Substitutions in a minibinder against a Thermogladius transcriptional regulator

The target is a transcriptional regulator protein from Thermogladius, possibly a single domain of it. The site is a largely helical surface with adjoining strands and loops, where hydrophobic side chains lie among charged and polar ones. The binder is an 87-residue minibinder with two helices and an acidic tail.

Target sequence: MYALSEFVIDFSDVPLNPFGTRDEQKLEAALIVGTLYSPEVVELLKDPVERTTWIDSLAVAAAAYAKYKAGKPVSKIAEEVGRSEHTIRAHIQGKTKAGKLIISTYEKLKAGTLRVAVPFVSGAPQVEAKTSELERKVQELTREKESLLAKVSELEKEVENLRRQLEACREESGKLSRVVEAVKSRLQALEEIKQLLSELA

Starting binder sequence: GPLTREERKARYKAIRAQRGAAAEPVIPEYARALAIRQGYPKDSPEYLAASRHSDRLWEEVLEKIGRIPYSDDDDLDGDFDDDFFDD

Structure prediction before any mutation:
Amino acid sequence: MYALSEFVIDFSDVPLNPFGTRDEQKLEAALIVGTLYSPEVVELLKDPVERTTWIDSLAVAAAAYAKYKAGKPVSKIAEEVGRSEHTIRAHIQGKTKAGKLIISTYEKLKAGTLRVAVPFVSGAPQVEAKTSELERKVQELTREKESLLAKVSELEKEVENLRRQLEACREESGKLSRVVEAVKSRLQALEEIKQLLSELA
Amino acid sequence: GPLTREERKARYKAIRAQRGAAAEPVIPEYARALAIRQGYPKDSPEYLAASRHSDRLWEEVLEKIGRIPYSDDDDLDGDFDDDFFDD
């Protein structure tokens, strides 16, 4: 079960005479939202089944009107929307209930007087239980994230320490290598001296 | 056999109801996304991200709604658009 909560939606970025597909979609969407959640339609559509049944009709009317305000001829609108030219013309001229509602919403949008009430889920026991579960999960994930960041920091310190140890080991190995070469050099010199002495013999 | 006018009307009404039911849960999410977006400065990264999110939600609505196939039978074409407000 849903309750309505008031939002004032800023429609200032919605073009009244759209250029191109993105602008057409913005106007179409504003017309649908502004109609479905207008005070007069919200009261008529308290039955959720009725509301879902009519979304297609309102979407057709909104698409038709948005494309009409974009300057498209009825034949092109009919092709793009997938309805007959008769149906498109009826919506645009306000001869259908859906068309009348969409035109009314457009005029409110143009006048800057369009207000909406958007449904939110509130107060329901199952929703409250789900919200509490999600809040608990967010807390768990936040603590886990903090723990993992601490581990990363600790491991980074360990890597740096091991890097320093490796460099010290390399320096010591280099010193040993130089000592070995020096000893080898002295042993070669001694062996050469020994050879010379034996020749005097 | 061939469908009567009333059978065709009932079939199309059921298709419209099914598609509307699929799209209906996304529409309030779209409206809420717009409400959240207007809480950010218009040039902010948060505003732009919220704009992309709202655009994706609207494309989802259009995909789920689809269109009832075009028919040359003009006597049915208007009937479904006015059922909404019958007493």

All structures and outcomes here are computed predictions, untested by experiment. Each variant is built on and compared with the reference, the best design up to that point. Substituted residues always belong to the binder.

Under the variant combining Leu34 to Lys, Asp77 to Gly and Asp81 to Tyr, interaction with the target is predicted to be disfavoured. In the first helix, position 34 trades packing on target Ile9 for a salt bridge with Asp13. The tail loses the hydrogen bonds of Asp77 to target Ser84 and Thr87, and of Asp81 to Ser57 and His91. These losses may outweigh the new bridge, though no substitution is isolated.

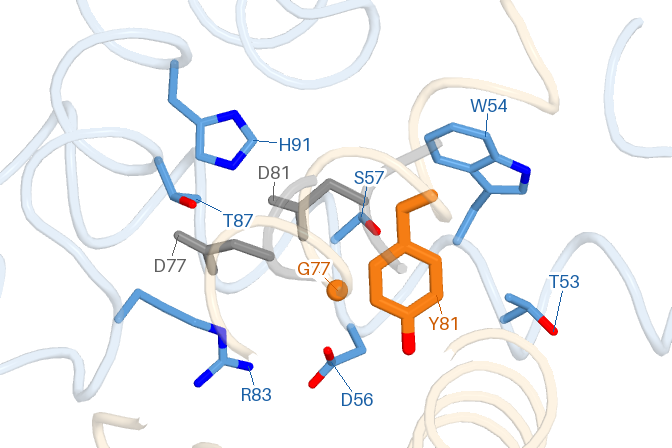
Asp81 to Tyr and Asp77 to Gly near target Ser57, Thr87 and His91, with old side chains gray, new ones orange and target residues blue. The close-ups each come from a single predicted structure, whose polar contacts are dashed; only those that persist from model to model count as bonds in the text.

When Tyr30 to Ser is applied, contact with the target should weaken. The ring in the first helix packs on target Ala29 and Val33, whereas serine meets Val8 and Asp10 in a different pose. The aromatic bulk probably helps seat the helix.

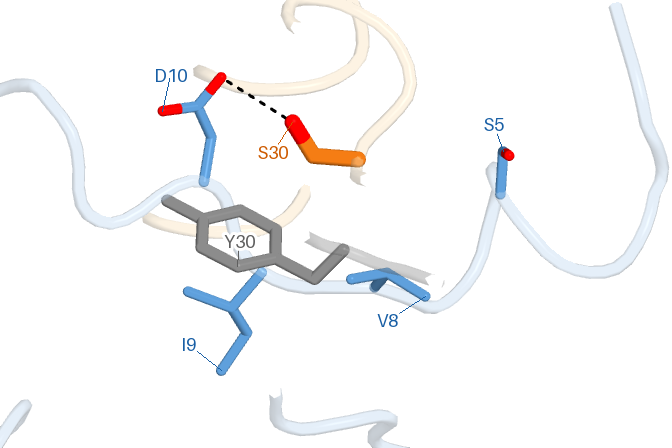
Tyr30 to Ser near target Val8, Ile9 and Asp10, with the old binder laid onto the new pose.

Carrying Ala31 to Glu and Trp58 to Phe, the binder forms a far weaker predicted interaction than the reference. Ala31 packs on target Val118, and Trp58, in the second helix, on Glu28, Ala29 and Ile32. The variant cannot be placed reliably, and this pairing cannot separate the added charge from the smaller ring.

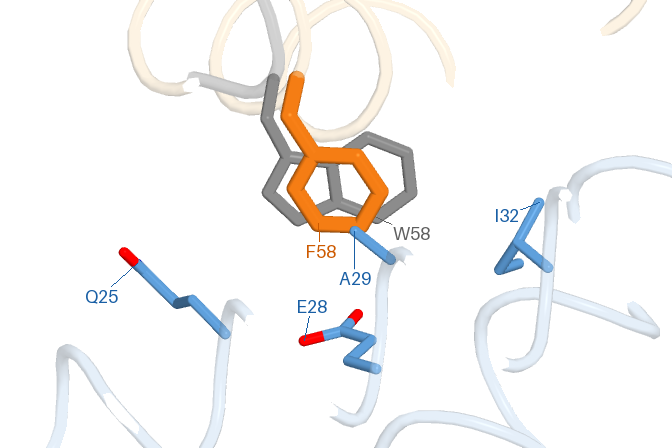
Trp58 to Phe near target Glu28, Ala29 and Ile32, with the variant laid onto the earlier pose.

Swapped into the reference, Ile27 to Tyr and Phe84 to Leu scarcely alter predicted binding. Tyr27 keeps the first helix's packing on target Leu36, Tyr37 and Ile55 and adds Ile32, while tail position 84 lets go of Leu45 and Trp54. Gain and loss may cancel, and neither substitution is kept.

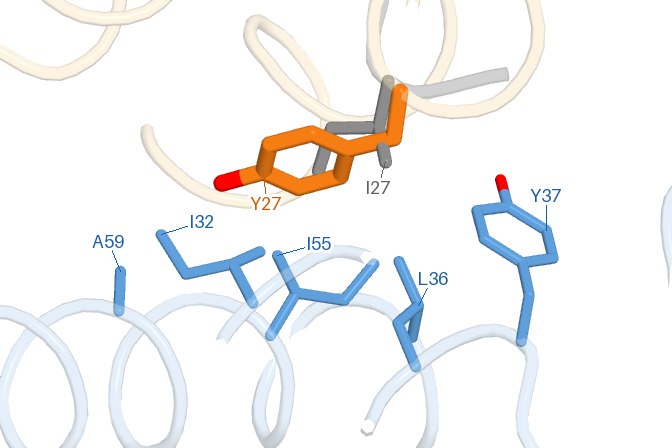
Ile27 to Tyr among target Ile32, Leu36, Tyr37 and Ile55.

The computed outcome of Glu24 to Asp with Leu62 to Ala is essentially no change. The shorter acid preserves the salt bridge from the first helix to target Arg51, while alanine gives up the second helix's packing on Gln25, suggesting that this contact is dispensable.

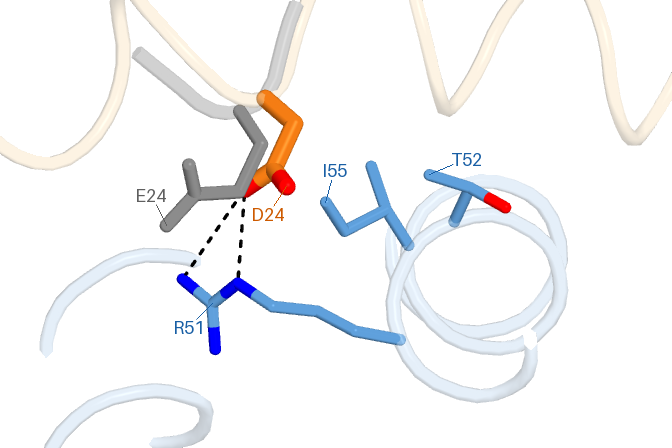
Glu24 to Asp beside target Arg51, Thr52 and Ile55.

With Arg67 to Trp and Asp81 to Ser, interaction is expected to be disfavoured. Loop residue Arg67 only grazes the target, and tryptophan settles against target Gly82, but Ser81 loses the hydrogen bonds to Ser57 and His91. Both variants lacking Asp81 fare worse, which suggests, without isolating it, a role for this acid.

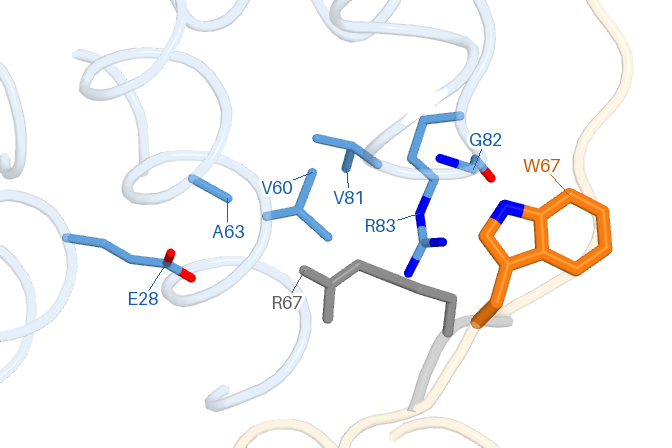
Arg67 to Trp near target Val81, Gly82 and Arg83.

On applying Tyr30 to Arg, modelled binding weakens. Packing on target Ala29 and Val33 gives way to an uncertain pose. Together with the serine result, this implies that the nonpolar patch prefers a ring to either a small polar group or a long charged one.

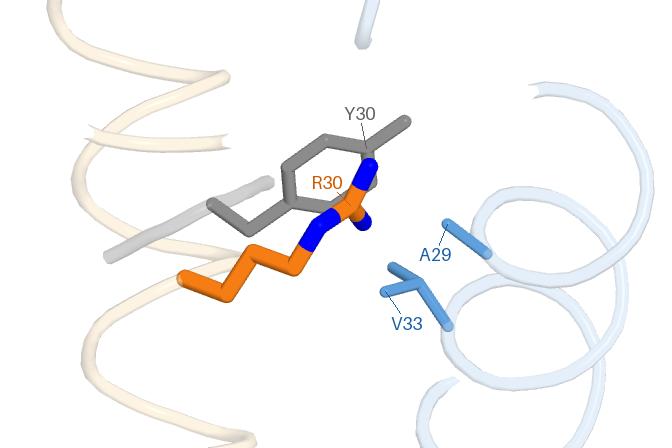
Tyr30 to Arg beside target Ala29 and Val33.

Carrying Ala31 to Glu alone, the binder is predicted to interact far more weakly. The methyl group that rests on target Val118 becomes a larger, charged side chain, and no dependable pose emerges. A carboxylate probably cannot be buried in this hydrophobic space. This substitution suffices to explain the earlier result with Trp58 to Phe, whose own effect stays unknown.

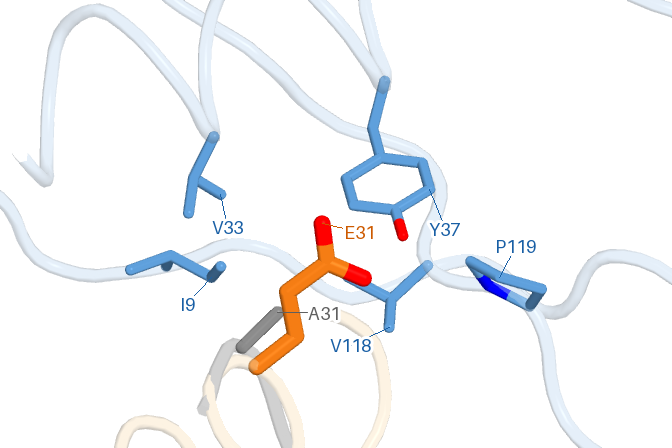
Ala31 to Glu near target Val33, Tyr37 and Val118, with the variant laid onto the earlier pose.

Introducing Arg16 to Val leaves predicted binding about the same. A hydrogen bond from the first helix to target Ser57 is exchanged for packing on Asp56, so the arginine appears replaceable.

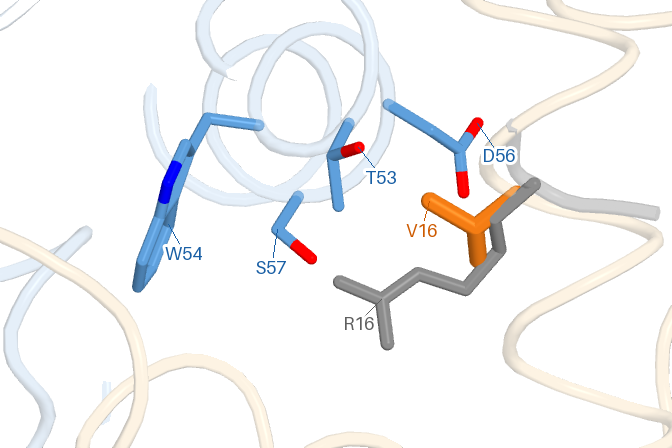
Arg16 to Val near target Asp56 and Ser57.

The predicted result of Ser51 to Asp is an improvement. Serine, in the second helix, makes no lasting contact, whereas aspartate forms a salt bridge with target Arg22, already a partner of binder Asp55. Engaging this polar patch from an idle position plausibly explains the gain, and the variant becomes the reference.

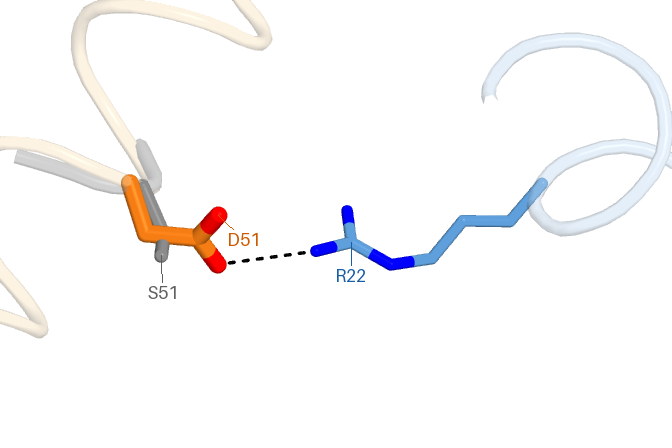
Ser51 to Asp beside target Arg22.

Under Arg16 to Phe with Leu34 to Glu, predicted interaction is largely unaffected. Phe16 still packs on target Asp56 but cannot hydrogen-bond to Ser57, and Glu34 abandons Ile9. Both positions seem tolerant, and the reference stands.

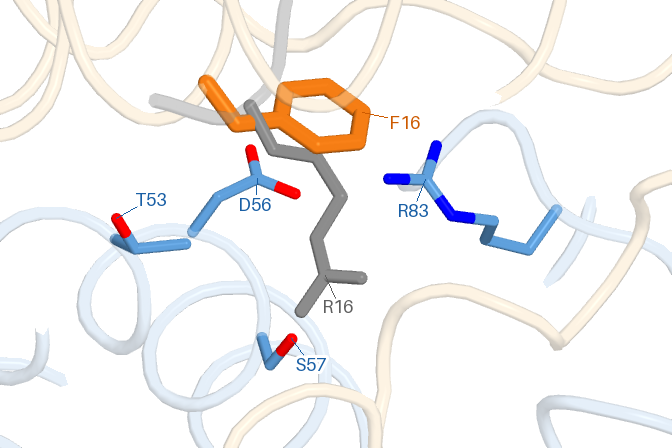
Arg16 to Phe near target Asp56, Ser57 and Arg83.

When Glu59 to Ala and Ile65 to Leu are applied in the second helix, contact should strengthen. Position 59 has no stable contact before or after, and Leu65 only brushes target Ala59, on which isoleucine packs. These local contacts do not explain the gain, although elsewhere binder Pro28 and Arg32 engage target Pro119. Both substitutions are carried forward.

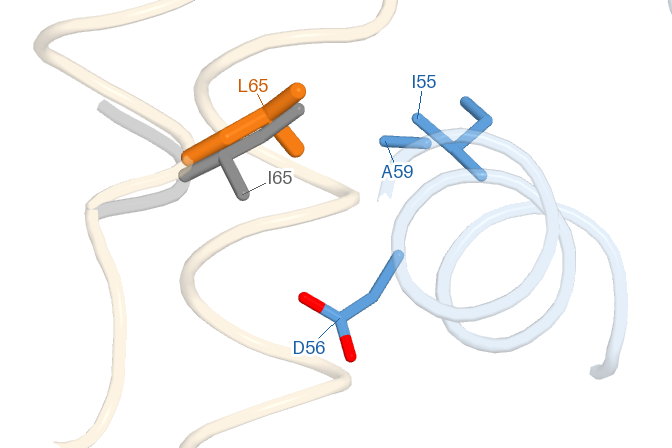
Ile65 to Leu near target Ile55, Asp56 and Ala59.

Bearing Thr4 to Ser and Pro69 to Asp, the binder forms a stronger predicted interaction than the reference. Neither new loop residue holds the target, and Pro69's faint contact with target Gly82 disappears. However, binder Arg67 gains hydrogen bonds to the backbone of target Glu79 and Glu80, and binder Asp77 to that of Ser84. Removing proline may let the loop settle, though neither substitution is tested alone. Both are kept.

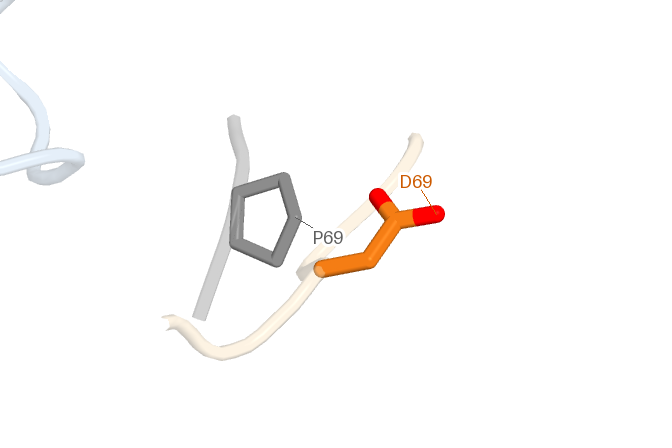
Pro69 to Asp, with no target residue close enough to be drawn.

Placed in the reference, Asp79 to Gly hardly alters modelled binding. The tail loses a hydrogen bond to target Ser57, which is apparently expendable or offset by small rearrangements elsewhere. Asp79 stays.

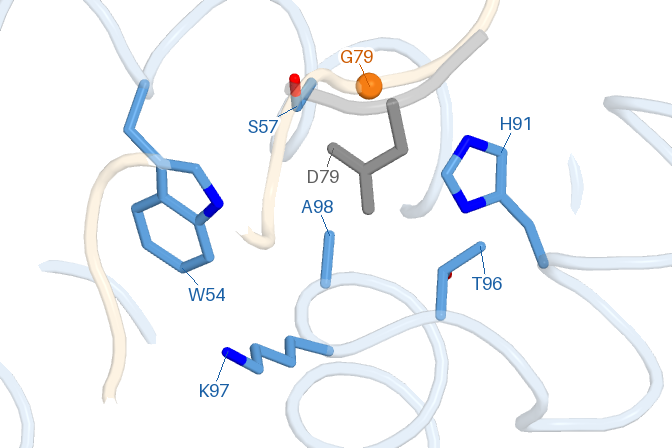
Asp79 to Gly near target Trp54, Ser57 and His91.

For Glu24 to Ala, Asp51 to Trp and Ser54 to Met, the computed outcome is an improvement. Trp51 gives up the salt bridge with target Arg22 but packs on Asp13 and Lys26 and hydrogen-bonds to Asp13. Ala24 retains little of the packing on target Thr52 and Ile55, and position 54, in the second helix, stays uninvolved. The indole, offering both a broad face and a hydrogen-bond donor, is the likeliest contributor, but is not isolated. All three enter the reference.

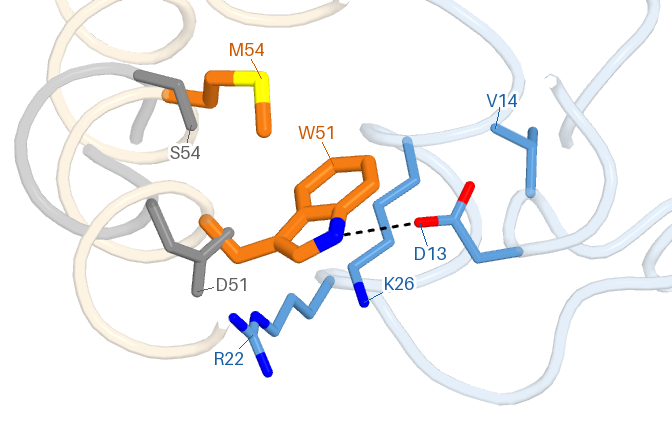
Asp51 to Trp and Ser54 to Met near target Asp13, Arg22 and Lys26.

With Arg16 to His, Gly20 to Gln and Ile68 to Tyr, interaction is predicted to be disfavoured. His16 hydrogen-bonds to target Asp56, and Gln20, unlike glycine, packs on Thr52, Thr53 and Asp56. Yet the pose shifts, Tyr68 loses a marginal contact with target Arg83, and binder Arg67 and Asp77 lose hydrogen bonds to Glu80 and Arg83. Added bulk may displace the binder, and the set is not kept.

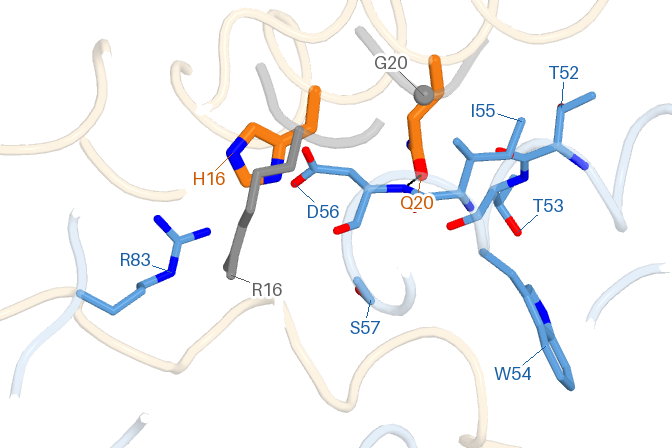
Gly20 to Gln and Arg16 to His near target Thr52, Thr53 and Asp56.

The best design carries Thr4 to Ser, Glu24 to Ala, Ser51 to Trp, Ser54 to Met, Glu59 to Ala, Ile65 to Leu and Pro69 to Asp. Its predicted binding is far better than that of the start, with a confidently modelled interface.

Final binder sequence: GPLSREERKARYKAIRAQRGAAAAPVIPEYARALAIRQGYPKDSPEYLAAWRHMDRLWAEVLEKLGRIDYSDDDDLDGDFDDDFFDD

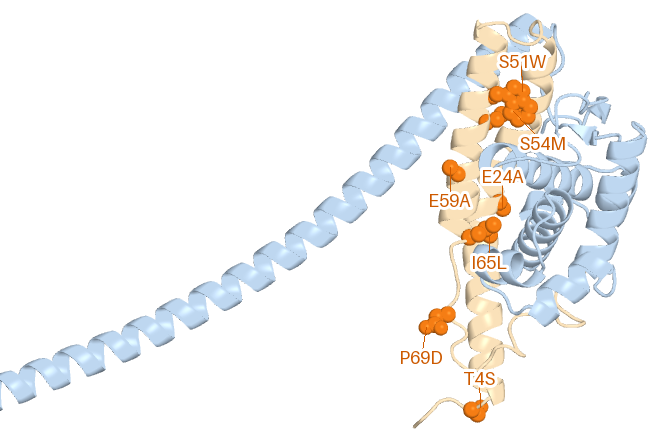
The final complex, with the target pale blue, the binder pale orange and side chains that differ from the start as orange spheres.

The predictions favour a first helix that presents nonpolar side chains to target Ala29, Leu36 and Tyr37, with a ring at binder position 30, a small residue at 31 and a hydrophobic one at 27. Binder Arg37 and Gln38 add polar bonds to the target segment from Val8 to Asp13, although they are never varied. In the second helix, position 51 favours a side chain that reaches the polar patch of target Asp13, Arg22 and Lys26, with tryptophan in the best design. Nearby, binder Asp55 pairs with target Arg22 and binder Trp58 covers target Gln25, Glu28, Ala29 and Ile32.

Beyond the helices, the models favour a loop that lets binder Arg67 reach the target backbone, binder Asp77 bonded to target Ser84 and Thr87, and binder Phe84 and Phe85 on hydrophobic surface. Binder positions 16, 24 and 79 appear permissive. The clearest things to avoid are glutamate at 31 and serine or arginine at 30. More tentatively, the predictions argue against removing Asp77 or Asp81, or enlarging positions 20 and 68 together.